# Reading a Mixed Surface: Grease, Rings and Charge on a HicB Family Protein

How does a small helical protein hold a surface that is greasy in one place, aromatic in another and acidic in a third? That is the problem here. The target is a HicB family protein from Synergistota, and the sequence shown may be only one of its domains. HicB proteins are best known as the antitoxin halves of bacterial toxin-antitoxin pairs. The site combines a helix, neighbouring strands and the loops between them, so a side chain that suits one patch may be wasted on the next.

Target sequence: MEKEYVYPAVLAFGYDEGRLWAANFVGLSGCWVEGEDREDVIKRAPEVLKEYLKCCIEAEWPIPGPPKADDLEAADVGEVIIVKCRI

Starting binder, 90 residues: GRLTFLEVMLALQALAQARRGERRLTRSQERRIRRHVRNPDRVIEALDRLERAEQALLAAGESGDAEAVREAYRALRRTQQEVEEEILRQ

The binder is a bundle of helices. Helix 1 faces the target's helix around Tyr52 and Cys55, helix 3 faces the loop around Val26 and Ser29, and helix 4 runs beside the strands that carry Asn24, Trp32 and Glu34. Structures and outcomes alike are computed, not measured: each reported effect rests on how a structure prediction model scores the interface. Each step is compared with the current lead, which at first is the starting design.

## Helix 1 and helix 4: two faces of the grip

Step 1. Is the L6V + L76A variant predicted to weaken or strengthen the association of the binder with the target? Binder Leu6 lies against the target's Glu51 and Tyr52, while binder Leu76 only grazes the target's Asn24.

Result: It is predicted to weaken it, plainly, and the starting design stays the lead. The model does not place the variant reliably, so its new contacts cannot be read. Both substitutions shorten a greasy side chain, and the lost volume may be the cause.

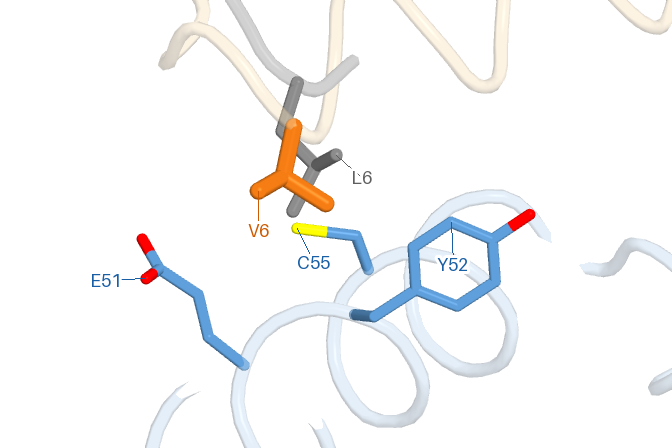
L6V on the binder, old side chain gray and new one orange, near the target's Glu51, Tyr52 and Cys55 in blue. The close-ups each come from a single predicted structure, whose polar contacts are dashed; the text follows the consensus of the predictions, so the two can differ.

Step 2. What is the predicted binding consequence of R77L + Q80A? Binder Arg77 forms a salt bridge with the target's Glu34. Binder Gln80 hydrogen-bonds to the target's Asn24 and rests on its Trp32.

Result: Decline, and a large one in the prediction; the lead is unchanged. Again the variant's pose is too uncertain to interpret. Leucine cannot pair with an acid and alanine cannot hydrogen-bond through its side chain, so lost polar partners are a fair inference, though the two losses cannot be separated.

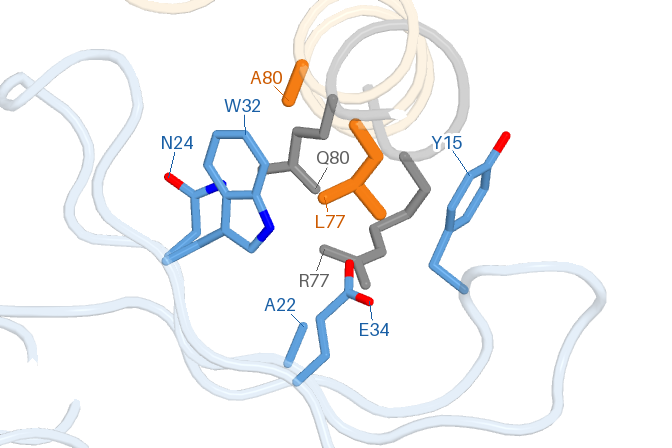
R77L + Q80A on the binder, near the target's Tyr15, Ala22, Asn24, Trp32 and Glu34.

Step 3. If L10F + Q81I were adopted, would it be worth keeping for predicted binding? Binder Leu10 sits among the target's Tyr52, Cys55, Cys56 and Trp61. Binder Gln81 has no steady target contact.

Result: Yes, predicted binding improves greatly, and both substitutions are carried forward. Phe10 meets the same four target residues, and Ile81 now lies against the target's Asp16. Elsewhere, binder Arg70 gains a salt bridge with the target's Asp76, and binder Glu84 a hydrogen bond to its Trp32. An aromatic ring plausibly suits a pocket lined by Tyr52 and Trp61, but the pair shares the credit.

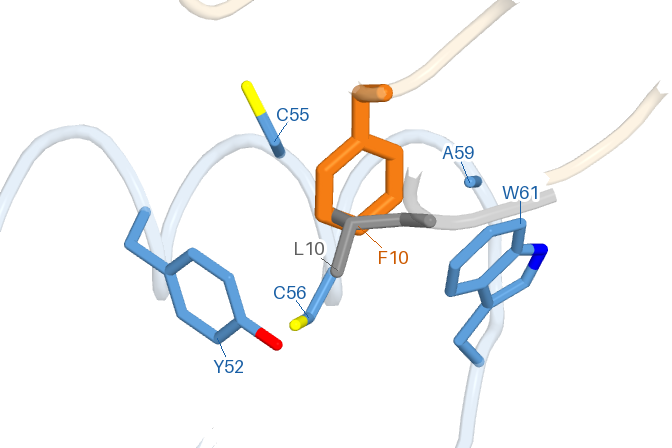
L10F on the binder, near the target's Tyr52, Cys55, Cys56, Ala59 and Trp61.

Step 4. A supervisor asks for a check: is the L3I + I81Q version predicted to be a better binder than the current lead? Binder Leu3 has no steady target contact, and binder Ile81 lies against the target's Asp16. The second substitution returns position 81 to its starting residue.

Result: No, it is predicted to be a plainly poorer binder, so Leu3 and Ile81 stay. The side chain of Gln81 hydrogen-bonds to the backbone of the target's Glu17, which binder Arg77 now also meets. Meanwhile binder Tyr73 and Arg74 leave the target's Tyr15, and the salt bridge from Arg70 to the target's Asp76 goes. That loosening around Tyr15 may outweigh the gains.

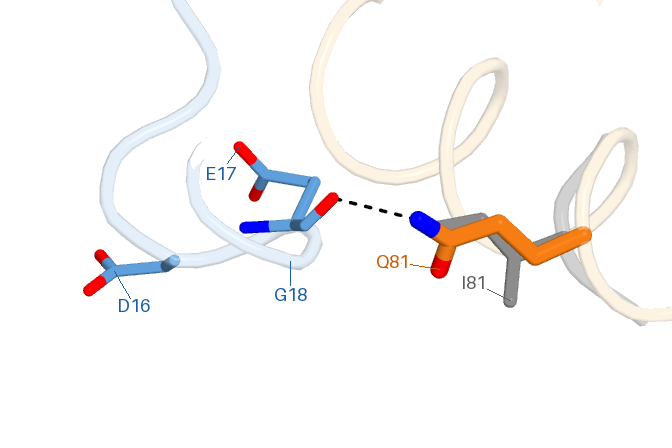
I81Q on the binder, near the target's Asp16, Glu17 and Gly18.

Step 5. Compared with the current lead, does the V8I + I44A version have improved predicted binding to the target? Neither binder Val8 nor binder Ile44 has a steady target contact.

Result: No, predicted binding has plainly declined, and the lead stands. Both new residues still lack steady target contacts. Binder Val69 gains the target's Ala75, while Arg70 loses its salt bridge with the target's Asp76. The contacts do not clearly explain the decline.

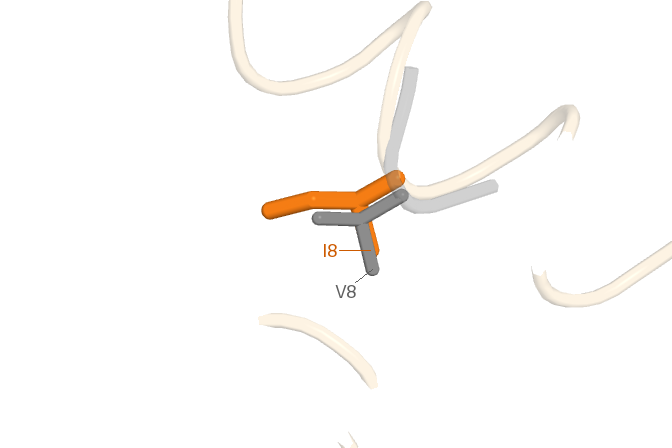
V8I on the binder, with no target residue close enough to be drawn.

## Helix 3 at the loop, helix 4 at the strands

Step 6. Is the E54R + Y73W variant predicted to weaken or strengthen the association? Binder Glu54 rests on the target's Ser29 and hydrogen-bonds to it and to the backbone of Gly30. Binder Tyr73 touches the target's Ala12, Tyr15, Asn24 and Val77, with a hydrogen bond to Asn24.

Result: It is predicted to weaken it severely, and the lead stays. Arg54 turns to the target's Val26, hydrogen-bonding to its backbone, and still touches Ser29. Trp73 reaches the target's Val10, Asn24 and Val77 but loses Ala12, Tyr15 and the hydrogen bond. Tryptophan's greater size may spoil the fit, though Arg54 could share the blame.

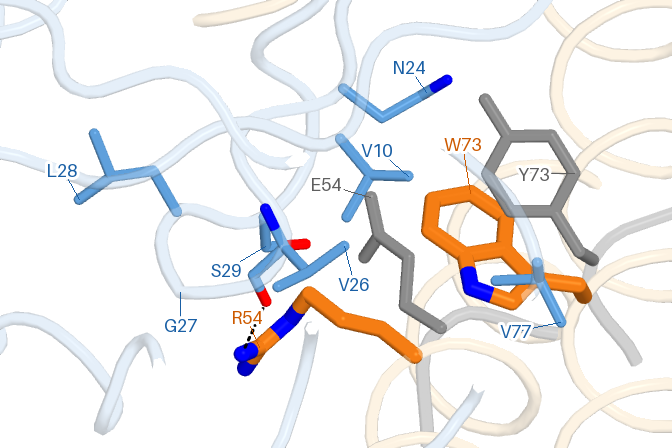
Y73W + E54R on the binder, near the target's Val10, Asn24, Val26, Gly27, Leu28, Ser29 and Val77.

Step 7. What is the predicted consequence of E54Y + Y73W? The old residues are the same two: Glu54 at the target's Ser29 and Gly30, and Tyr73 at its Ala12, Tyr15, Asn24 and Val77.

Result: Decline, again large in the prediction, so both old residues remain. The model gives no dependable placement for the new side chains. Tryptophan at 73 is common to both failed pairs, which makes its bulk a reasonable suspect, but neither pair isolates it.

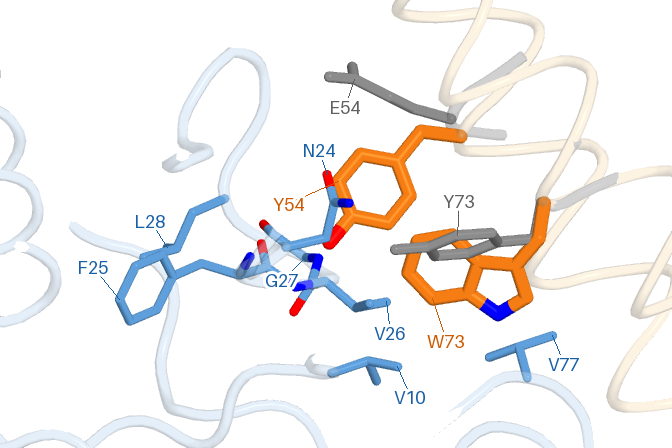
Y73W + E54Y laid onto the earlier design's pose, near the target's Val10, Asn24, Phe25, Val26, Gly27, Leu28 and Val77.

Step 8. If E7D + A66I were adopted, would it be worth keeping for predicted binding? Binder Glu7 merely brushes the target's Cys55, and binder Ala66 has no steady target contact.

Result: No, predicted binding declines sharply, and the lead is unchanged. Asp7 still brushes Cys55, and Ile66 comes only lightly near the target's Asp76. Contacts this faint do not account for so large a drop.

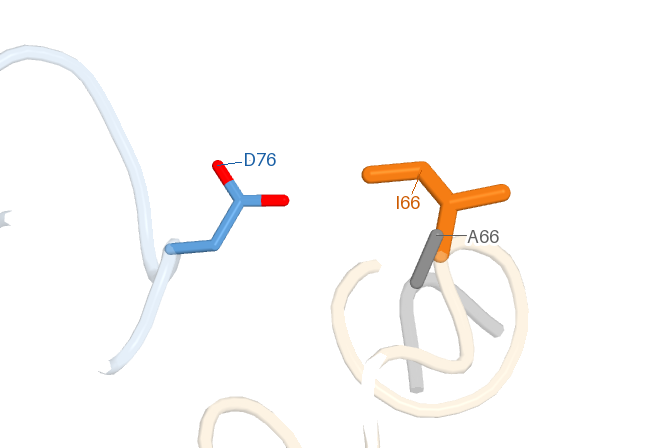
A66I, with the old binder laid onto the new pose, near the target's Asp76.

Step 9. Another check for the supervisor: is the L50Q + Q80F version predicted to be a better binder than the current lead? Binder Leu50 lies against the target's Trp32. Binder Gln80 touches that same tryptophan and hydrogen-bonds to the target's Asn24.

Result: No, it is predicted to be a far poorer binder, and Leu50 and Gln80 stay. The variant's pose is not trustworthy enough to describe. The pair puts a polar group where a greasy one met Trp32, and a greasy ring where a polar group met Asn24; that mismatch is a likely reason.

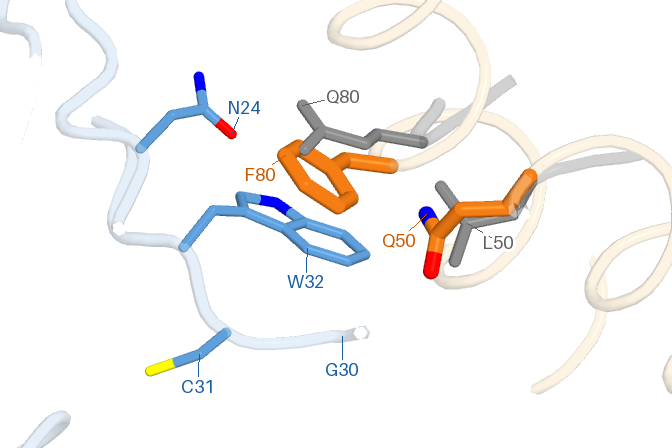
Q80F + L50Q laid onto the earlier design's pose, near the target's Asn24, Gly30, Cys31 and Trp32.

Step 10. Does the E7F + R77P version have improved predicted binding over the current lead? Binder Glu7 brushes the target's Cys55. Binder Arg77 touches the target's Tyr15, Asp16 and Ala22, and forms salt bridges with Asp16 and Glu34.

Result: No, predicted binding has declined greatly, and the lead holds. Phe7 finds no steady contact, and Pro77 keeps only Tyr15. Binder Arg70 and Arg74 also lose the target's Asp76 and Tyr15 respectively. Losing a positive charge between two acids is a probable cause, with Phe7 not excluded.

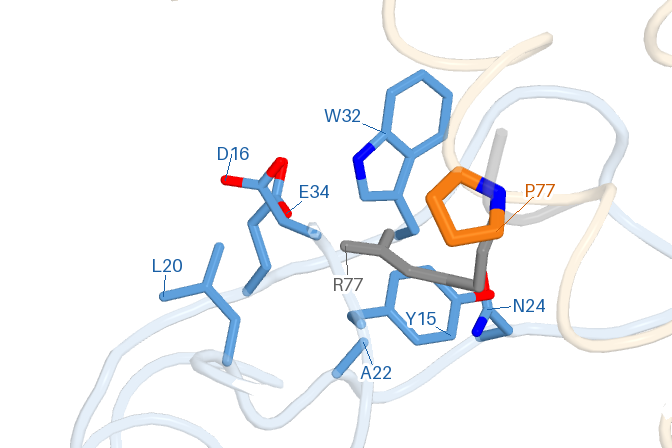
R77P on the binder, near the target's Tyr15, Asp16, Leu20, Ala22, Asn24, Trp32 and Glu34.

Step 11. Is the A46L + Y73F variant predicted to weaken or strengthen the association? Binder Ala46 has no steady target contact. Binder Tyr73 touches the target's Ala12, Tyr15, Asn24 and Val77, and hydrogen-bonds to Asn24.

Result: It is predicted to weaken it severely, and Ala46 and Tyr73 remain. Leu46 still makes no steady contact. Phe73 keeps Ala12 and Tyr15 but loses Asn24 and Val77, and Arg70 loses its salt bridge with the target's Asp76. Phenylalanine lacks tyrosine's hydroxyl, so the missing hydrogen bond may matter, though Leu46 came along too.

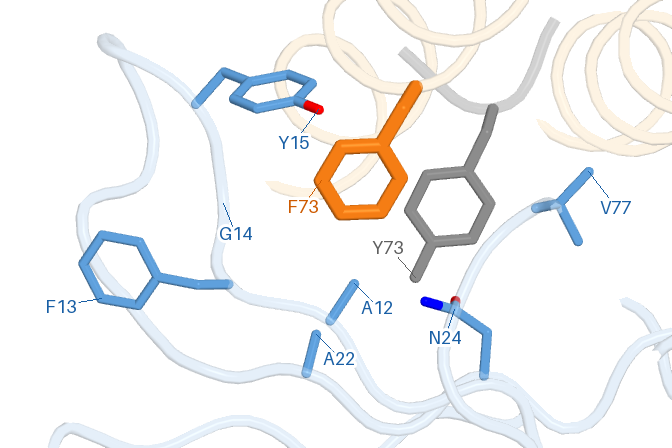
Y73F on the binder, near the target's Ala12, Phe13, Gly14, Tyr15, Ala22, Asn24 and Val77.

Step 12. What is the predicted consequence of A14F + E84F? Binder Ala14 lies against the target's Trp61. Binder Glu84 touches and hydrogen-bonds to the target's Trp32, despite sitting near the like charge of Glu34.

Result: Decline, and a large one by prediction; the lead stays. Phe14 adds the target's Ala59 to Trp61, but Phe84 only skims Glu34 and loses Trp32. The salt bridge from Arg70 to the target's Asp76 goes as well. Phenylalanine's side chain cannot hydrogen-bond as glutamate's did, a possible reason that leaves Phe14's part open.

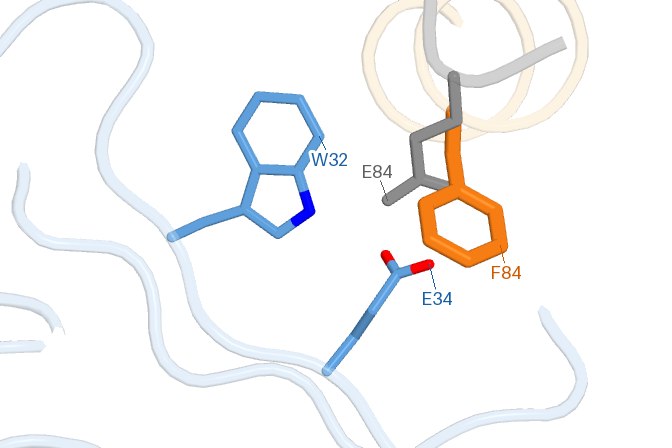
E84F on the binder, near the target's Trp32 and Glu34.

Step 13. If R70K + R77P were adopted, would it be worth keeping for predicted binding? Binder Arg70 rests on the target's Asp76 and forms a salt bridge with it. Binder Arg77 touches Tyr15, Asp16 and Ala22 on the target and pairs with its Asp16 and Glu34.

Result: No, predicted binding declines greatly, and both arginines stay. Neither Lys70 nor Pro77 has a steady target contact, and binder Tyr73 and Arg74 come away from the target's Tyr15. The loss of charge pairing at 77 again offers a likely explanation, though not an isolated one.

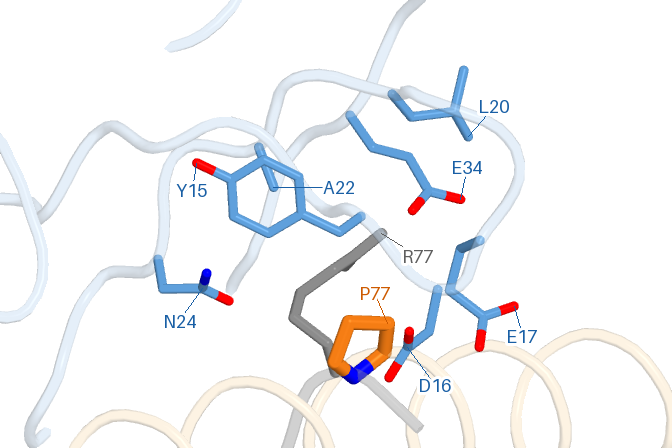
R77P on the binder, near the target's Tyr15, Asp16, Glu17, Leu20, Ala22, Asn24 and Glu34.

## The end of helix 3 and the acidic loop

Step 14. The supervisor's question once more: is the G61F + R74K version predicted to be a better binder than the current lead? Binder Gly61 has no steady target contact, and binder Arg74 lies against the target's Tyr15.

Result: Yes, it is predicted to be plainly better, and Phe61 and Lys74 are carried forward. Phe61 settles against the target's Val26, Leu72 and Ala75, and binder Val69 also reaches Ala75. Lys74 only skims Tyr15, and Arg70 loses its salt bridge with the target's Asp76. New greasy contact from Phe61 is the likelier source of the gain, though the substitutions came together.

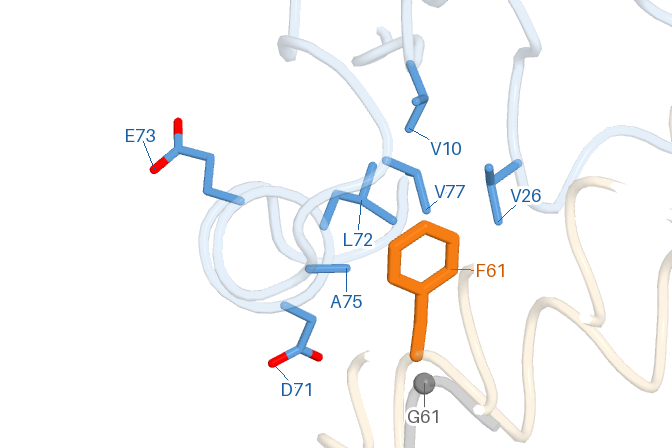
G61F on the binder, near the target's Val10, Val26, Asp71, Leu72, Glu73, Ala75 and Val77.

Step 15. Has the V43Q + I81Q version improved predicted binding compared with the current lead? Binder Val43 has no steady target contact, and binder Ile81 lies against the target's Asp16.

Result: Yes, predicted binding has plainly improved, and both glutamines are carried forward. Gln43 still lacks a steady contact, while Gln81 hydrogen-bonds to Asp16. Binder Arg2 now rests on the target's Trp32 and hydrogen-bonds to its backbone. In exchange, binder Met9 leaves Trp32, Gln13 loses its hydrogen bond to the target's Ser29, and Arg23 leaves Trp61. A polar side chain plausibly suits an acid better than isoleucine does, but the same I81Q accompanied a decline in step 4, so its value depends on its surroundings or its partner.

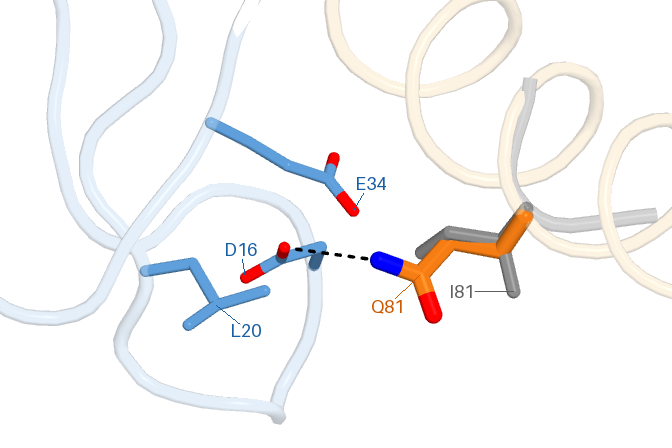
I81Q on the binder, near the target's Asp16, Leu20 and Glu34.

Step 16. Is the F61W + Q80L variant predicted to weaken or strengthen the association? Binder Phe61 lies against the target's Val26, Leu72 and Ala75. Binder Gln80 hydrogen-bonds to the target's Asn24 and rests on its Trp32.

Result: It is predicted to weaken it severely, and the lead stands. No reliable contacts can be read for the variant. Leucine cannot replace glutamine's hydrogen bond, which may explain part of the loss; whether the larger ring at 61 also hurts stays open.

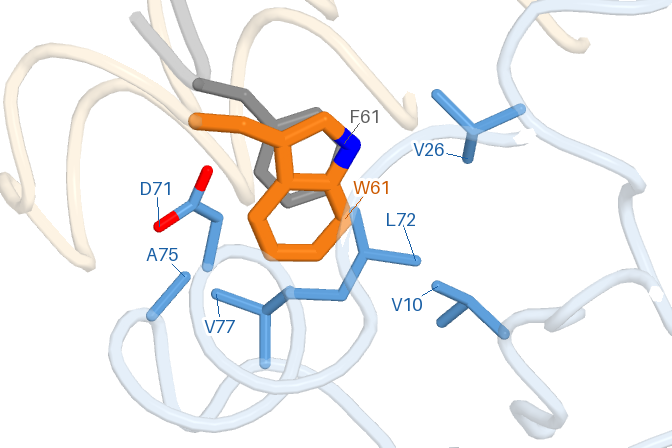
F61W on the binder, near the target's Val10, Val26, Asp71, Leu72, Ala75 and Val77.

Step 17. What is the predicted consequence of V8I + F61G? Binder Val8 has no steady target contact, and binder Phe61 lies against the target's Val26, Leu72 and Ala75. The second substitution restores the starting glycine.

Result: Decline, a plain one in the prediction, so Phe61 stays. Ile8 still makes no steady contact, Gly61 only skims Ala75, and binder Glu84 comes off the target's Trp32. Glycine has no side chain to fill the greasy patch, which fits the decline, although V8I also featured in an earlier one.

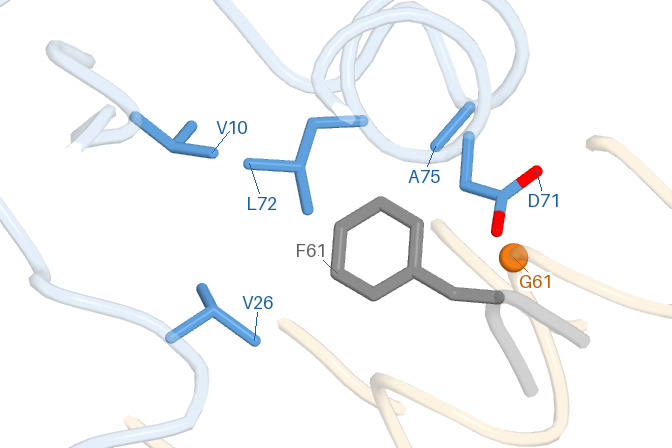
F61G on the binder, near the target's Val10, Val26, Asp71, Leu72 and Ala75.

Step 18. If L3I + L58H were adopted, would it be worth keeping for predicted binding? Binder Leu3 now lies against the target's Glu51, and binder Leu58 against its Val26.

Result: Not especially; predicted binding barely changes, and the lead keeps both leucines. Ile3 still meets Glu51 and His58 still meets Val26. Preserved contacts are a simple reason for the tie.

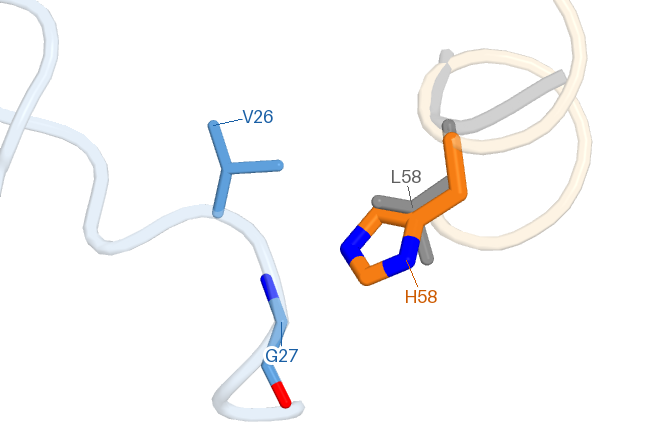
L58H on the binder, near the target's Val26 and Gly27.

## Back to the aromatic pocket

Step 19. One more check for the supervisor: is the F10L + R23K version predicted to be a better binder than the current lead? Binder Phe10 touches the target's Tyr52, Cys55, Cys56 and Trp61. The side chain of binder Arg23 hydrogen-bonds to the backbone of the target's Ala59.

Result: No, it is predicted to be a plainly poorer binder, and Phe10 and Arg23 stay. Leu10 merely skims Cys55 and Ala59, and Lys23 has no steady contact. Binder Phe61 gains the target's Val10, but Glu84 leaves its Trp32. Losing the ring beside Tyr52 and Trp61 is a plausible reason, with the lost Arg23 hydrogen bond a second candidate.

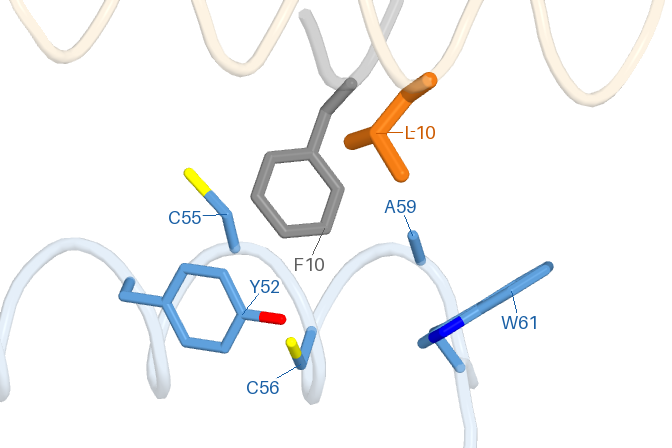
F10L on the binder, near the target's Tyr52, Cys55, Cys56, Ala59 and Trp61.

The best design overall is therefore the lead set at step 15, predicted to bind far better than the start. It differs from the starting binder by L10F, V43Q, G61F and R74K; position 81 is back to glutamine.

Final binder: GRLTFLEVMFALQALAQARRGERRLTRSQERRIRRHVRNPDRQIEALDRLERAEQALLAAFESGDAEAVREAYKALRRTQQEVEEEILRQ

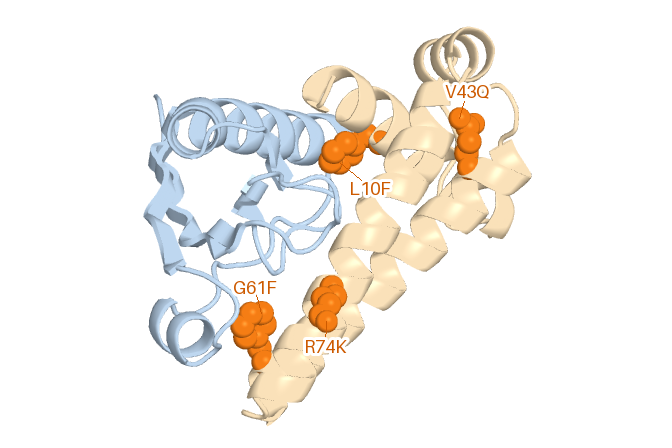
The whole final complex, target pale blue and binder pale orange, with the side chains that differ from the start as orange spheres.

## What this target wants from a binder

The predictions favor a binder that matches each patch in kind. Beside the target's Tyr52, Cys55, Cys56 and Trp61, position 10 favors phenylalanine over leucine: the exchange was tried in both directions, each time with a partner, and both outcomes agree. Position 61 likewise favors phenylalanine over glycine against Val26, Leu72 and Ala75, while tryptophan there remains unresolved.

Helix 4 needs polar and charged side chains at set places. Arg77 faces the target's Asp16 and Glu34, and every pair that replaced it, with leucine or proline, is predicted to fall sharply. Gln80, beside Asn24 and Trp32, gives the same picture with alanine, phenylalanine and leucine. Tyr73 appears to need both its ring and its hydroxyl, since pairs with tryptophan or phenylalanine fare badly. None of these losses was isolated from a partner. Glu54 and Glu84 look worth keeping on thinner evidence.

Some positions leave room. Leu3 and Leu58 accept isoleucine and histidine together at no predicted cost. Position 81 has no settled preference, and the salt bridge from Arg70 to Asp76 seems dispensable, because the final design ranks higher without it.

What to avoid, then, is greasy side chains or proline in place of Arg77, loss of the hydrogen-bonding group at Gln80, and changes of size or polarity at Tyr73. Residues without target contacts also deserve caution: some pairs of such changes are predicted to weaken binding for reasons the contacts do not show.